# Nanobody swaps against a fungal inhibitor I9 domain-containing protein

Target, a fungal inhibitor I9 domain-containing protein: MRFSTSLLAAAFCAVLVQGKAPLESILVSYDKNTADSVVEAAKKAIIDAGGEITHEYSIFKGFAALAPAEAKASVASVDGATVEVDQEMHIASGSKP

Starting nanobody binder, numbered sequentially along the chain: QVQLVESGGGLAKPGGSLRLSCVATGTLHNIILKGWYRQAPGKDRELVAEITINGDTKYADSVKGRFTISRDDAKNAVYLQMSDLKSEDTAVYYCNIIKQRERGDHLIVRIYWGQGTRVTVSS

Structure prediction before any mutation:
Amino acid sequence: MRFSTSLLAAAFCAVLVQGKAPLESILVSYDKNTADSVVEAAKKAIIDAGGEITHEYSIFKGFAALAPAEAKASVASVDGATVEVDQEMHIASGSKP
Amino acid sequence: QVQLVESGGGLAKPGGSLRLSCVATGTLHNIILKGWYRQAPGKDRELVAEITINGDTKYADSVKGRFTISRDDAKNAVYLQMSDLKSEDTAVYYCNIIKQRERGDHLIVRIYWGQGTRVTVSS
């Protein structure tokens, strides 16, 4: 086996600007006539933005989530959606790396 | 506007029982869901049990068959009967409620939490 030590200094100079978006605890509800696909798309959007669905409800169309501000705003812009910030929950979730 | 006070926590031995109580005061109309959550040291808060206004119940898999949620509407109370306690049941237990109102065509929900009651299960 040949091992070639090519001194091609791949100057891997990636400036990675990574930040953890702060998550808010939210409660999302929908009018009874809202299509299930709208609710599922909202959950997916939250997950795709780095959030988490923390509880799914059956007595009303809705869910609880940890969501970044952009996902909260996106969900809140949908007709028939109402978003409530659960201020007391964010203390219990703590911070994670 | 809503205050929830848990009680009934304490020290129990494995295999023992405790009954948690949560009494609600304040503006108590339109409550559609009552529940119990717990948070063990170093863990996220997790659902233990919930009961809807229709009487439907839901339990975490880890407590099914051992814990029972119930309510007393005359006392504005919700209970958690805990039986066959295990060391992994050690946590702070929180009750919550969800209130619902309609504003125009929109459904608005709001969640309220109690202060928590500590349960310790050890030999």
């Amino acid at each position: 086996m040949r091992f070639s030590t090519s001194l091609l200094a791949a100057a891997f100079c990636a400036v990675l600007v990574q930040g953890k978006a702060p998550l808010e605890s939210i409660l999302v509800s929908y009018d009874k006539n809202t299509a299930d696909s709208v609710v599922e798309a909202a959950k997916k959007a939250i997950i795709d933005a780095g959030g988490e669905i923390t509880h799914e409800y059956s007595i009303f169309k809705g869910f609880a989530a940890l969501a970044p501000a952009e996902a909260k705003a996106s969900v809140a812009s949908v007709d028939g959606a109402t978003v409530e910030v659960d201020q007391e929950m964010h203390i219990a979730s703590g911070s994670k790396p | 506007q809503v205050q929830l006070v848990e009680s009934g926590g304490g020290l129990a031995k494995p295999g023992g029982s405790l009954r948690l109580s949560c009494v609600a005061t304040g503006t108590l109309h339109n409550i559609i869901l009552k529940g119990w959550y717990r948070q063990a040291p170093g863990k996220d808060r997790e659902l233990v049990a919930e009961i809807t206004i229709n009487g439907d119940t839901k339990y975490a898999d880890s407590v099914k068959g051992r814990f029972t949620i119930s309510r007393d509407d005359a006392k504005n109370a919700v209970y958690l009967q805990m039986s066959d306690l295990k060391s992994e049941d050690t946590a702070v237990y929180y009750c919550n409620i969800i209130k619902q109102r309609e504003r125009g065509d929109h459904l608005i929900v709001r969640i309220y939490w109690g202060q928590g009651t500590r349960v310790t299960v050890s030999s």

All structures and binding effects here are model predictions, and experiments might show otherwise.

## Round 1

Problem: Does E50L + I108E leave predicted binding unchanged?

Solution: No, predicted binding drops sharply. In the starting binder, E50 in CDR2 hydrogen-bonds to target H55, and I108 in CDR3 packs against target T82. Leucine cannot make that bond, and glutamate puts a charge at a packing site. Either could matter, but the variant has no reliable pose to inspect.

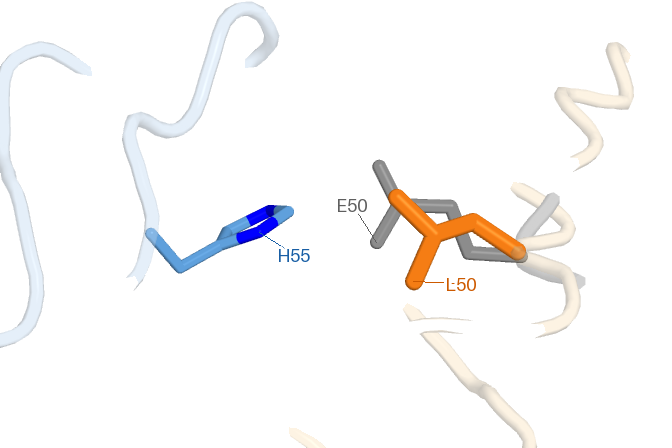
E50L near target H55, with the old side chain gray, the new one orange and target residues blue. In every panel, a dashed line is a polar contact in that particular model; a bond that most other predictions lack is treated as absent in the text.

## Round 2

Problem: What would you expect from H106K + I111P?

Solution: Expect stronger binding, probably. In CDR3, K106 only grazes the target around D31, much as histidine did. P111 keeps isoleucine's contact with target D86 and adds L27. Proline may fit snugly while stiffening the loop, though its contribution cannot be separated from lysine's. Both swaps carry forward.

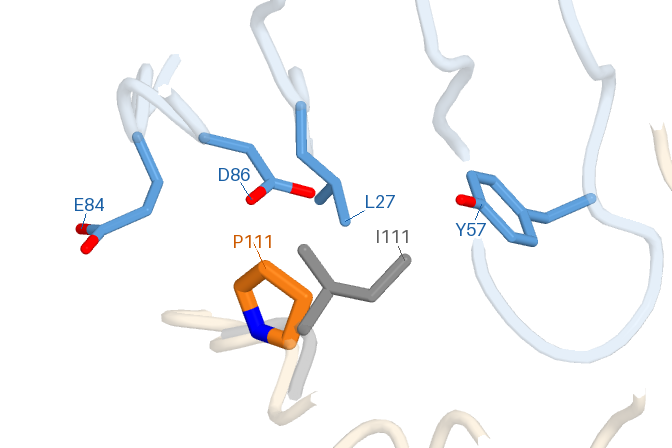
I111P with target L27, Y57, E84 and D86.

## Round 3

Problem: Is T52Y + R110N tolerated without loss of predicted affinity?

Solution: No, much of the predicted affinity is lost, and no dependable pose emerges. Binder T52 in CDR2 rests against target I59, where tyrosine may be too bulky. Binder R110 in CDR3 forms a salt bridge with target E84, which neutral asparagine cannot reproduce. Neither swap can be singled out.

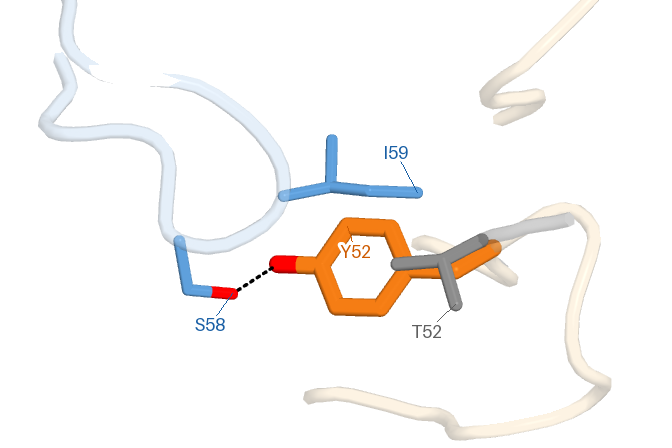
T52Y beside target S58 and I59.

## Round 4

Problem: If we make I108V, do we lose predicted affinity?

Solution: No, it stays about level. Valine packs against target T82 as isoleucine does, so the extra carbon seems dispensable. Binder K58 also gains a hydrogen bond to the backbone of target E56, without evident benefit. The best design so far keeps I108.

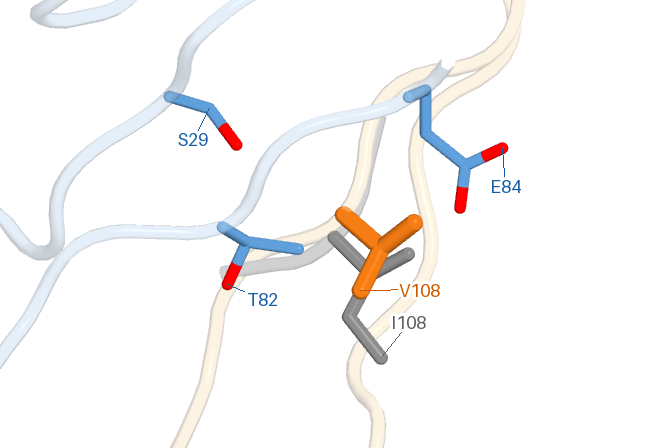
I108V with target S29, T82 and E84.

## Round 5

Problem: Could L107H + R110H give the binder a tighter modelled hold?

Solution: No, the modelled hold loosens. Binder L107 makes backbone hydrogen bonds with target S29, D31 and T82, whereas H107 keeps only the S29 bond. Binder H110 merely brushes target E84, where arginine had a salt bridge. Two neighboring anchors weaken together, leaving the cause unresolved, and both swaps are dropped.

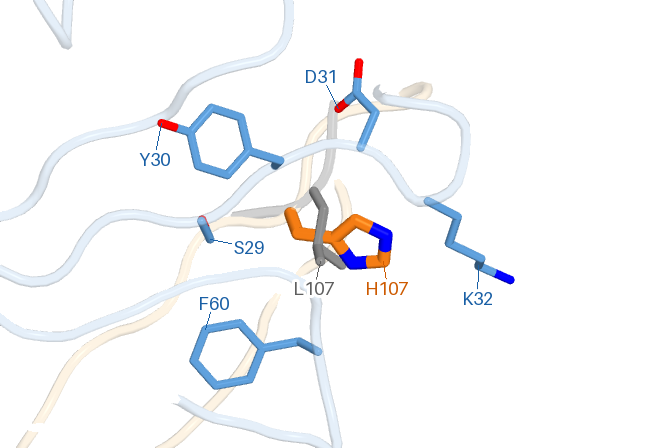
L107H among target S29, Y30, D31, K32 and F60.

## Round 6

Problem: If V109D were made, would predicted binding suffer?

Solution: Yes, badly, and the variant cannot be placed with confidence. Binder V109 in CDR3 nestles against target L27, S29 and F60. Burying a carboxylate in this largely nonpolar patch probably strips away its water with little compensation.

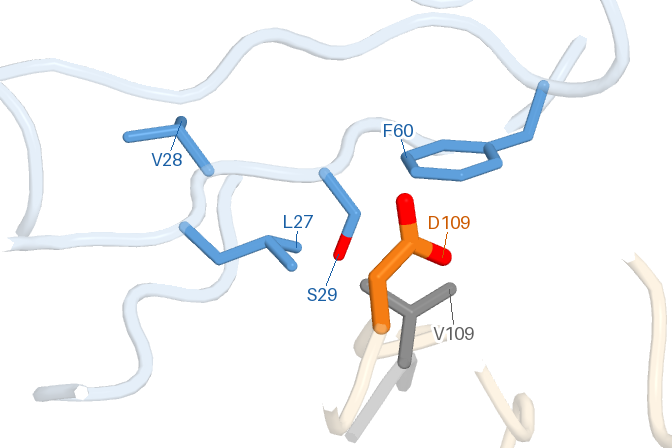
V109D, laid onto the earlier design's pose, with target L27, V28, S29 and F60.

## Round 7

Problem: Does I98T + V109I leave predicted binding unchanged?

Solution: No, predicted binding falls steeply, leaving no trustworthy pose. Both original CDR3 residues press against target F60. Threonine makes position 98 smaller and more polar, while isoleucine enlarges position 109. Lost packing, crowding or both could be responsible.

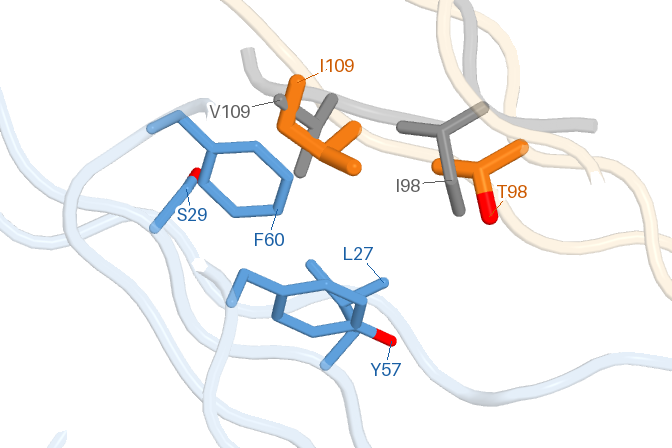
V109I and I98T with target L27, S29, Y57 and F60.

## Round 8

Problem: What would you expect from L33F + I108N?

Solution: Expect much weaker binding, with no convincing pose. Binder L33 in CDR1 lies against target Y57, where a rigid phenyl ring might not fit. Asparagine also makes the binder's contact with target T82 more polar. This round alone cannot separate the two.

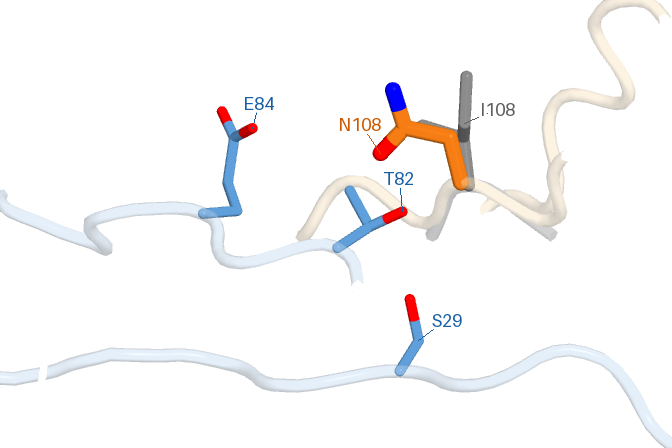
I108N near target S29, T82 and E84.

## Round 9

Problem: Is T52S tolerated without loss of predicted affinity?

Solution: Yes, predicted affinity is roughly unchanged. Serine still packs against target I59, suggesting that a small side chain suffices without threonine's methyl group. With no clear gain, the binder retains T52.

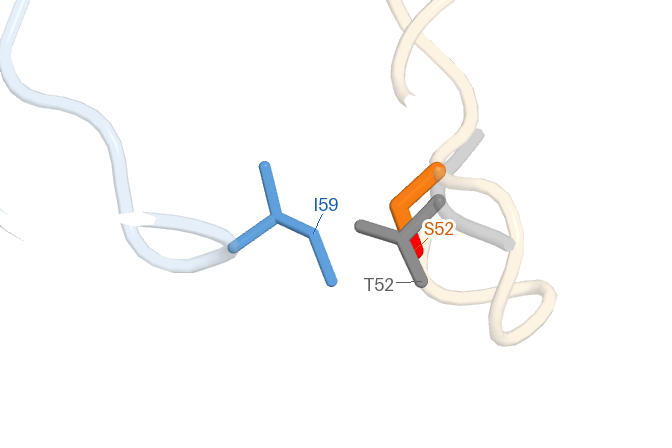
T52S beside target I59.

## Round 10

Problem: If we make R110G, do we lose predicted affinity?

Solution: Yes, it falls a long way, and the pose becomes uncertain. Glycine removes the side chain that pairs with target E84 and may also loosen CDR3. The position appears to need a side chain able to engage that glutamate.

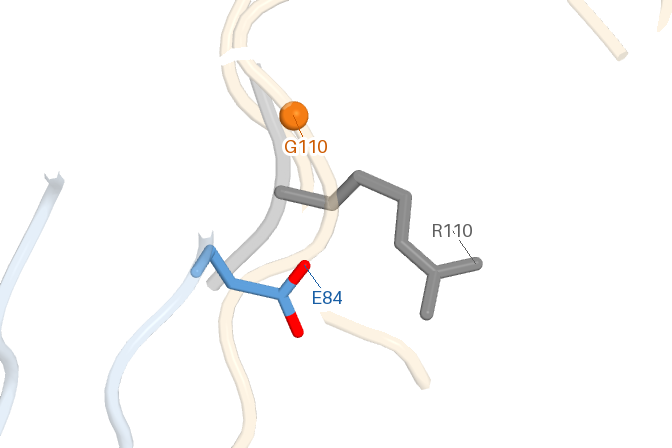
R110G near target E84.

## Round 11

Problem: Could I108N alone give the binder a tighter modelled hold?

Solution: No, the modelled hold stays similar, so I108 remains. Asparagine preserves the packing against target T82, although binder V109 loses contact with target S29. This tolerance suggests that the drop in round 8 comes from L33F, alone or through the combination.

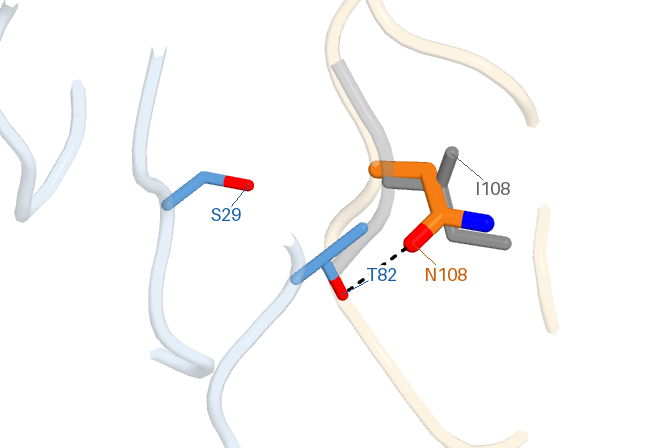
I108N with target S29 and T82.

## Round 12

Problem: If L107Y were made, would predicted binding suffer?

Solution: Yes, it would weaken. Tyrosine packs against target F60, but leucine's backbone hydrogen bonds to target S29, D31 and T82 disappear. The pose shifts, and binder W113 stops packing against target D86. The ring apparently gains its contact by pulling the backbone out of position, a poor trade.

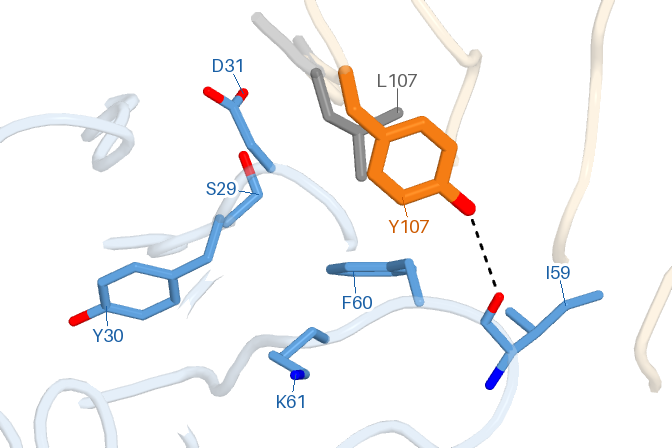
L107Y with target S29, Y30, D31, I59, F60 and K61.

## Round 13

Problem: Does I53S + V109P leave predicted binding unchanged?

Solution: No, predicted binding goes up. Position 53 in CDR2 only skims target I59, before and after. P109 keeps valine's packing against target S29 and F60 but lets go of L27. Binder L107 loses its backbone bond to target S29, while binder R103 gains a salt bridge with target E84. Proline may reshape CDR3 favorably, though neither swap is tested alone. Both join the best design so far.

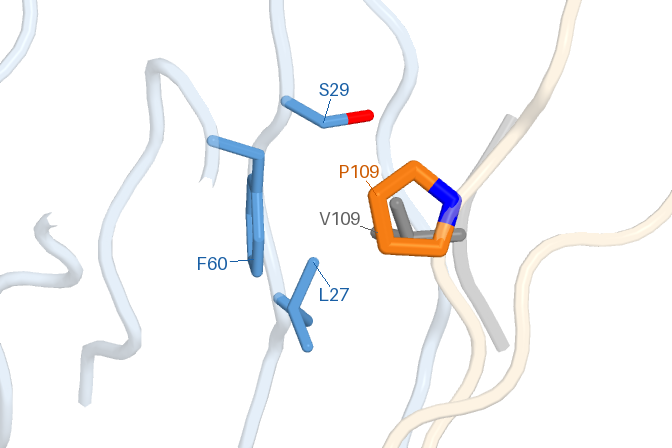
V109P with target L27, S29 and F60.

## Round 14

Problem: What would you expect from R110H alone on the best design so far?

Solution: Expect stronger binding, probably. Histidine still packs against target E84 and replaces arginine's salt bridge with a hydrogen bond. Binder R101 now forms a salt bridge with that glutamate, so charge pairing seems to pass to other CDR3 residues. The difference from round 5 may reflect the retained L107 or the altered loop. H110 carries forward.

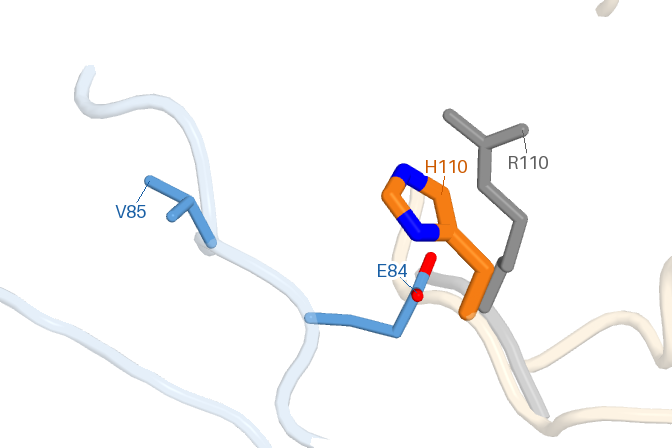
R110H beside target E84 and V85.

## Round 15

Problem: Is L28V tolerated without loss of predicted affinity?

Solution: Yes, and predicted affinity even improves, so V28 is kept. Neither leucine nor valine at this CDR1 position touches the target consistently, so the contacts do not explain the gain.

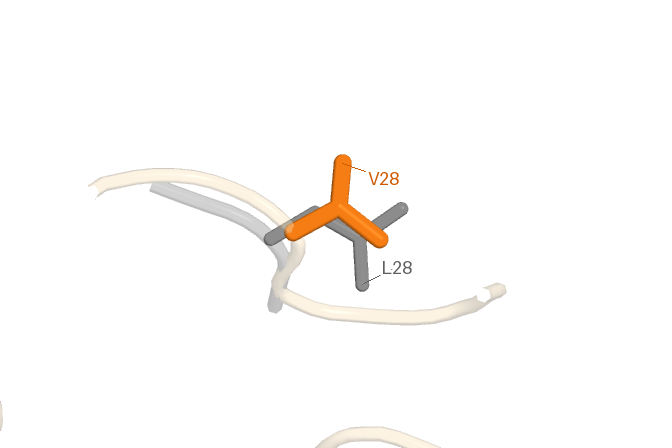
L28V, with no target residue close enough to be drawn.

## Round 16

Problem: If we make I32L + P111L, do we lose predicted affinity?

Solution: Yes, a great deal. In CDR1, L32 keeps isoleucine's contact with target F60 but loses I59. Binder L111 hardly reaches target L27 and D86, which proline packs against. The pose moves, breaking the salt bridge from binder R101 to target E84.

Binder R45 gains a salt bridge with target E88, binder K58 meets target H55, and binder D44 moves away from the like-charged target E52. These gains apparently cannot offset the losses, to which either swap may contribute.

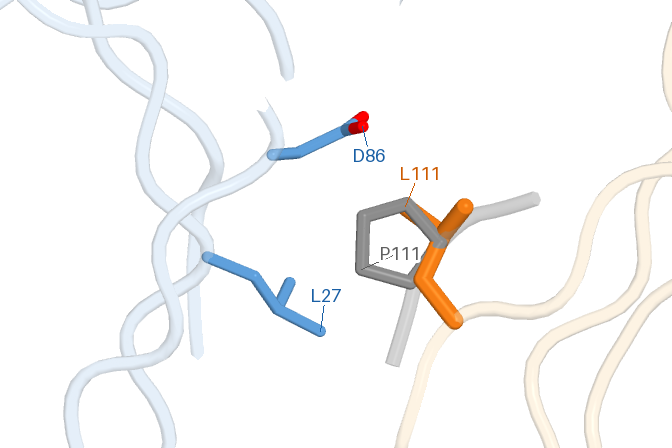
P111L with target L27 and D86.

## Round 17

Problem: Could R103K + P111F give the binder a tighter modelled hold?

Solution: No, the modelled hold is far looser. Binder K103 loses arginine's salt bridge with target E84 and finds no lasting partner. F111 still packs against target L27 and D86, yet the pose shifts. Binder R101 also parts from target E84, while binder D44 again leaves target E52. Rounds 16 and 17 both replace P111, hinting that proline helps position the loop, though each includes a second swap.

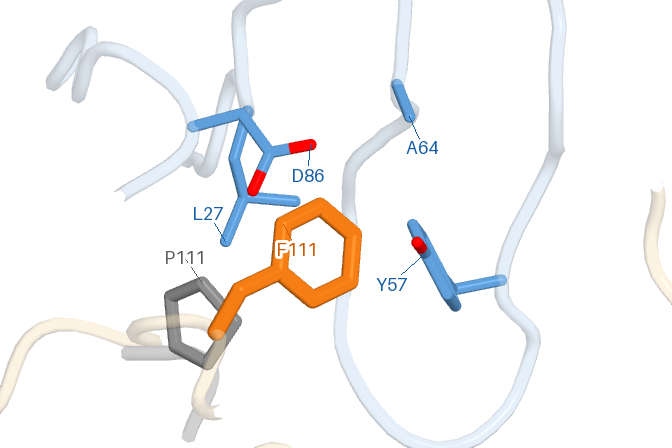
P111F with target L27, Y57, A64 and D86.

## What this target wants from a binder

The best design overall comes from round 15 and carries L28V + I53S + H106K + V109P + R110H + I111P. It has a confidently modelled interface and is predicted to bind far better than the starting nanobody.

Final binder: QVQLVESGGGLAKPGGSLRLSCVATGTVHNIILKGWYRQAPGKDRELVAEITSNGDTKYADSVKGRFTISRDDAKNAVYLQMSDLKSEDTAVYYCNIIKQRERGDKLIPHPYWGQGTRVTVSS

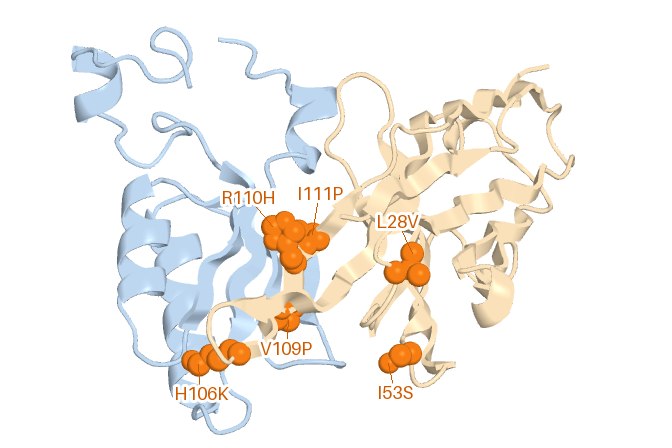
The whole final complex, with the target pale blue, the binder pale orange and side chains that differ from the start as orange spheres.

The predictions favor compact nonpolar side chains against target L27, Y57, I59 and F60, supplied by binder I32, L33, I98, P109 and P111. Small residues suit binder position 52 beside target I59, while position 108 accepts isoleucine, valine or asparagine against target T82. Leucine fares best of the residues tried at binder position 107.

They also favor positive charges and hydrogen-bond donors facing the target's acidic residues. Binder R101, R103 and H110 converge on target E84, and binder K106 pairs with target D31. Binder W113 hydrogen-bonds to target D86 and the E88 backbone. Binder E50 bonds to target H55, while framework R45 and Y94 pack against target M89 and I91.

The clearest things to avoid, as modelled, are aspartate at binder position 109, glycine at 110 and tyrosine at 107. Aromatic rings at 33 or 52, and replacing P111, are also suspect, although that evidence comes only from paired swaps.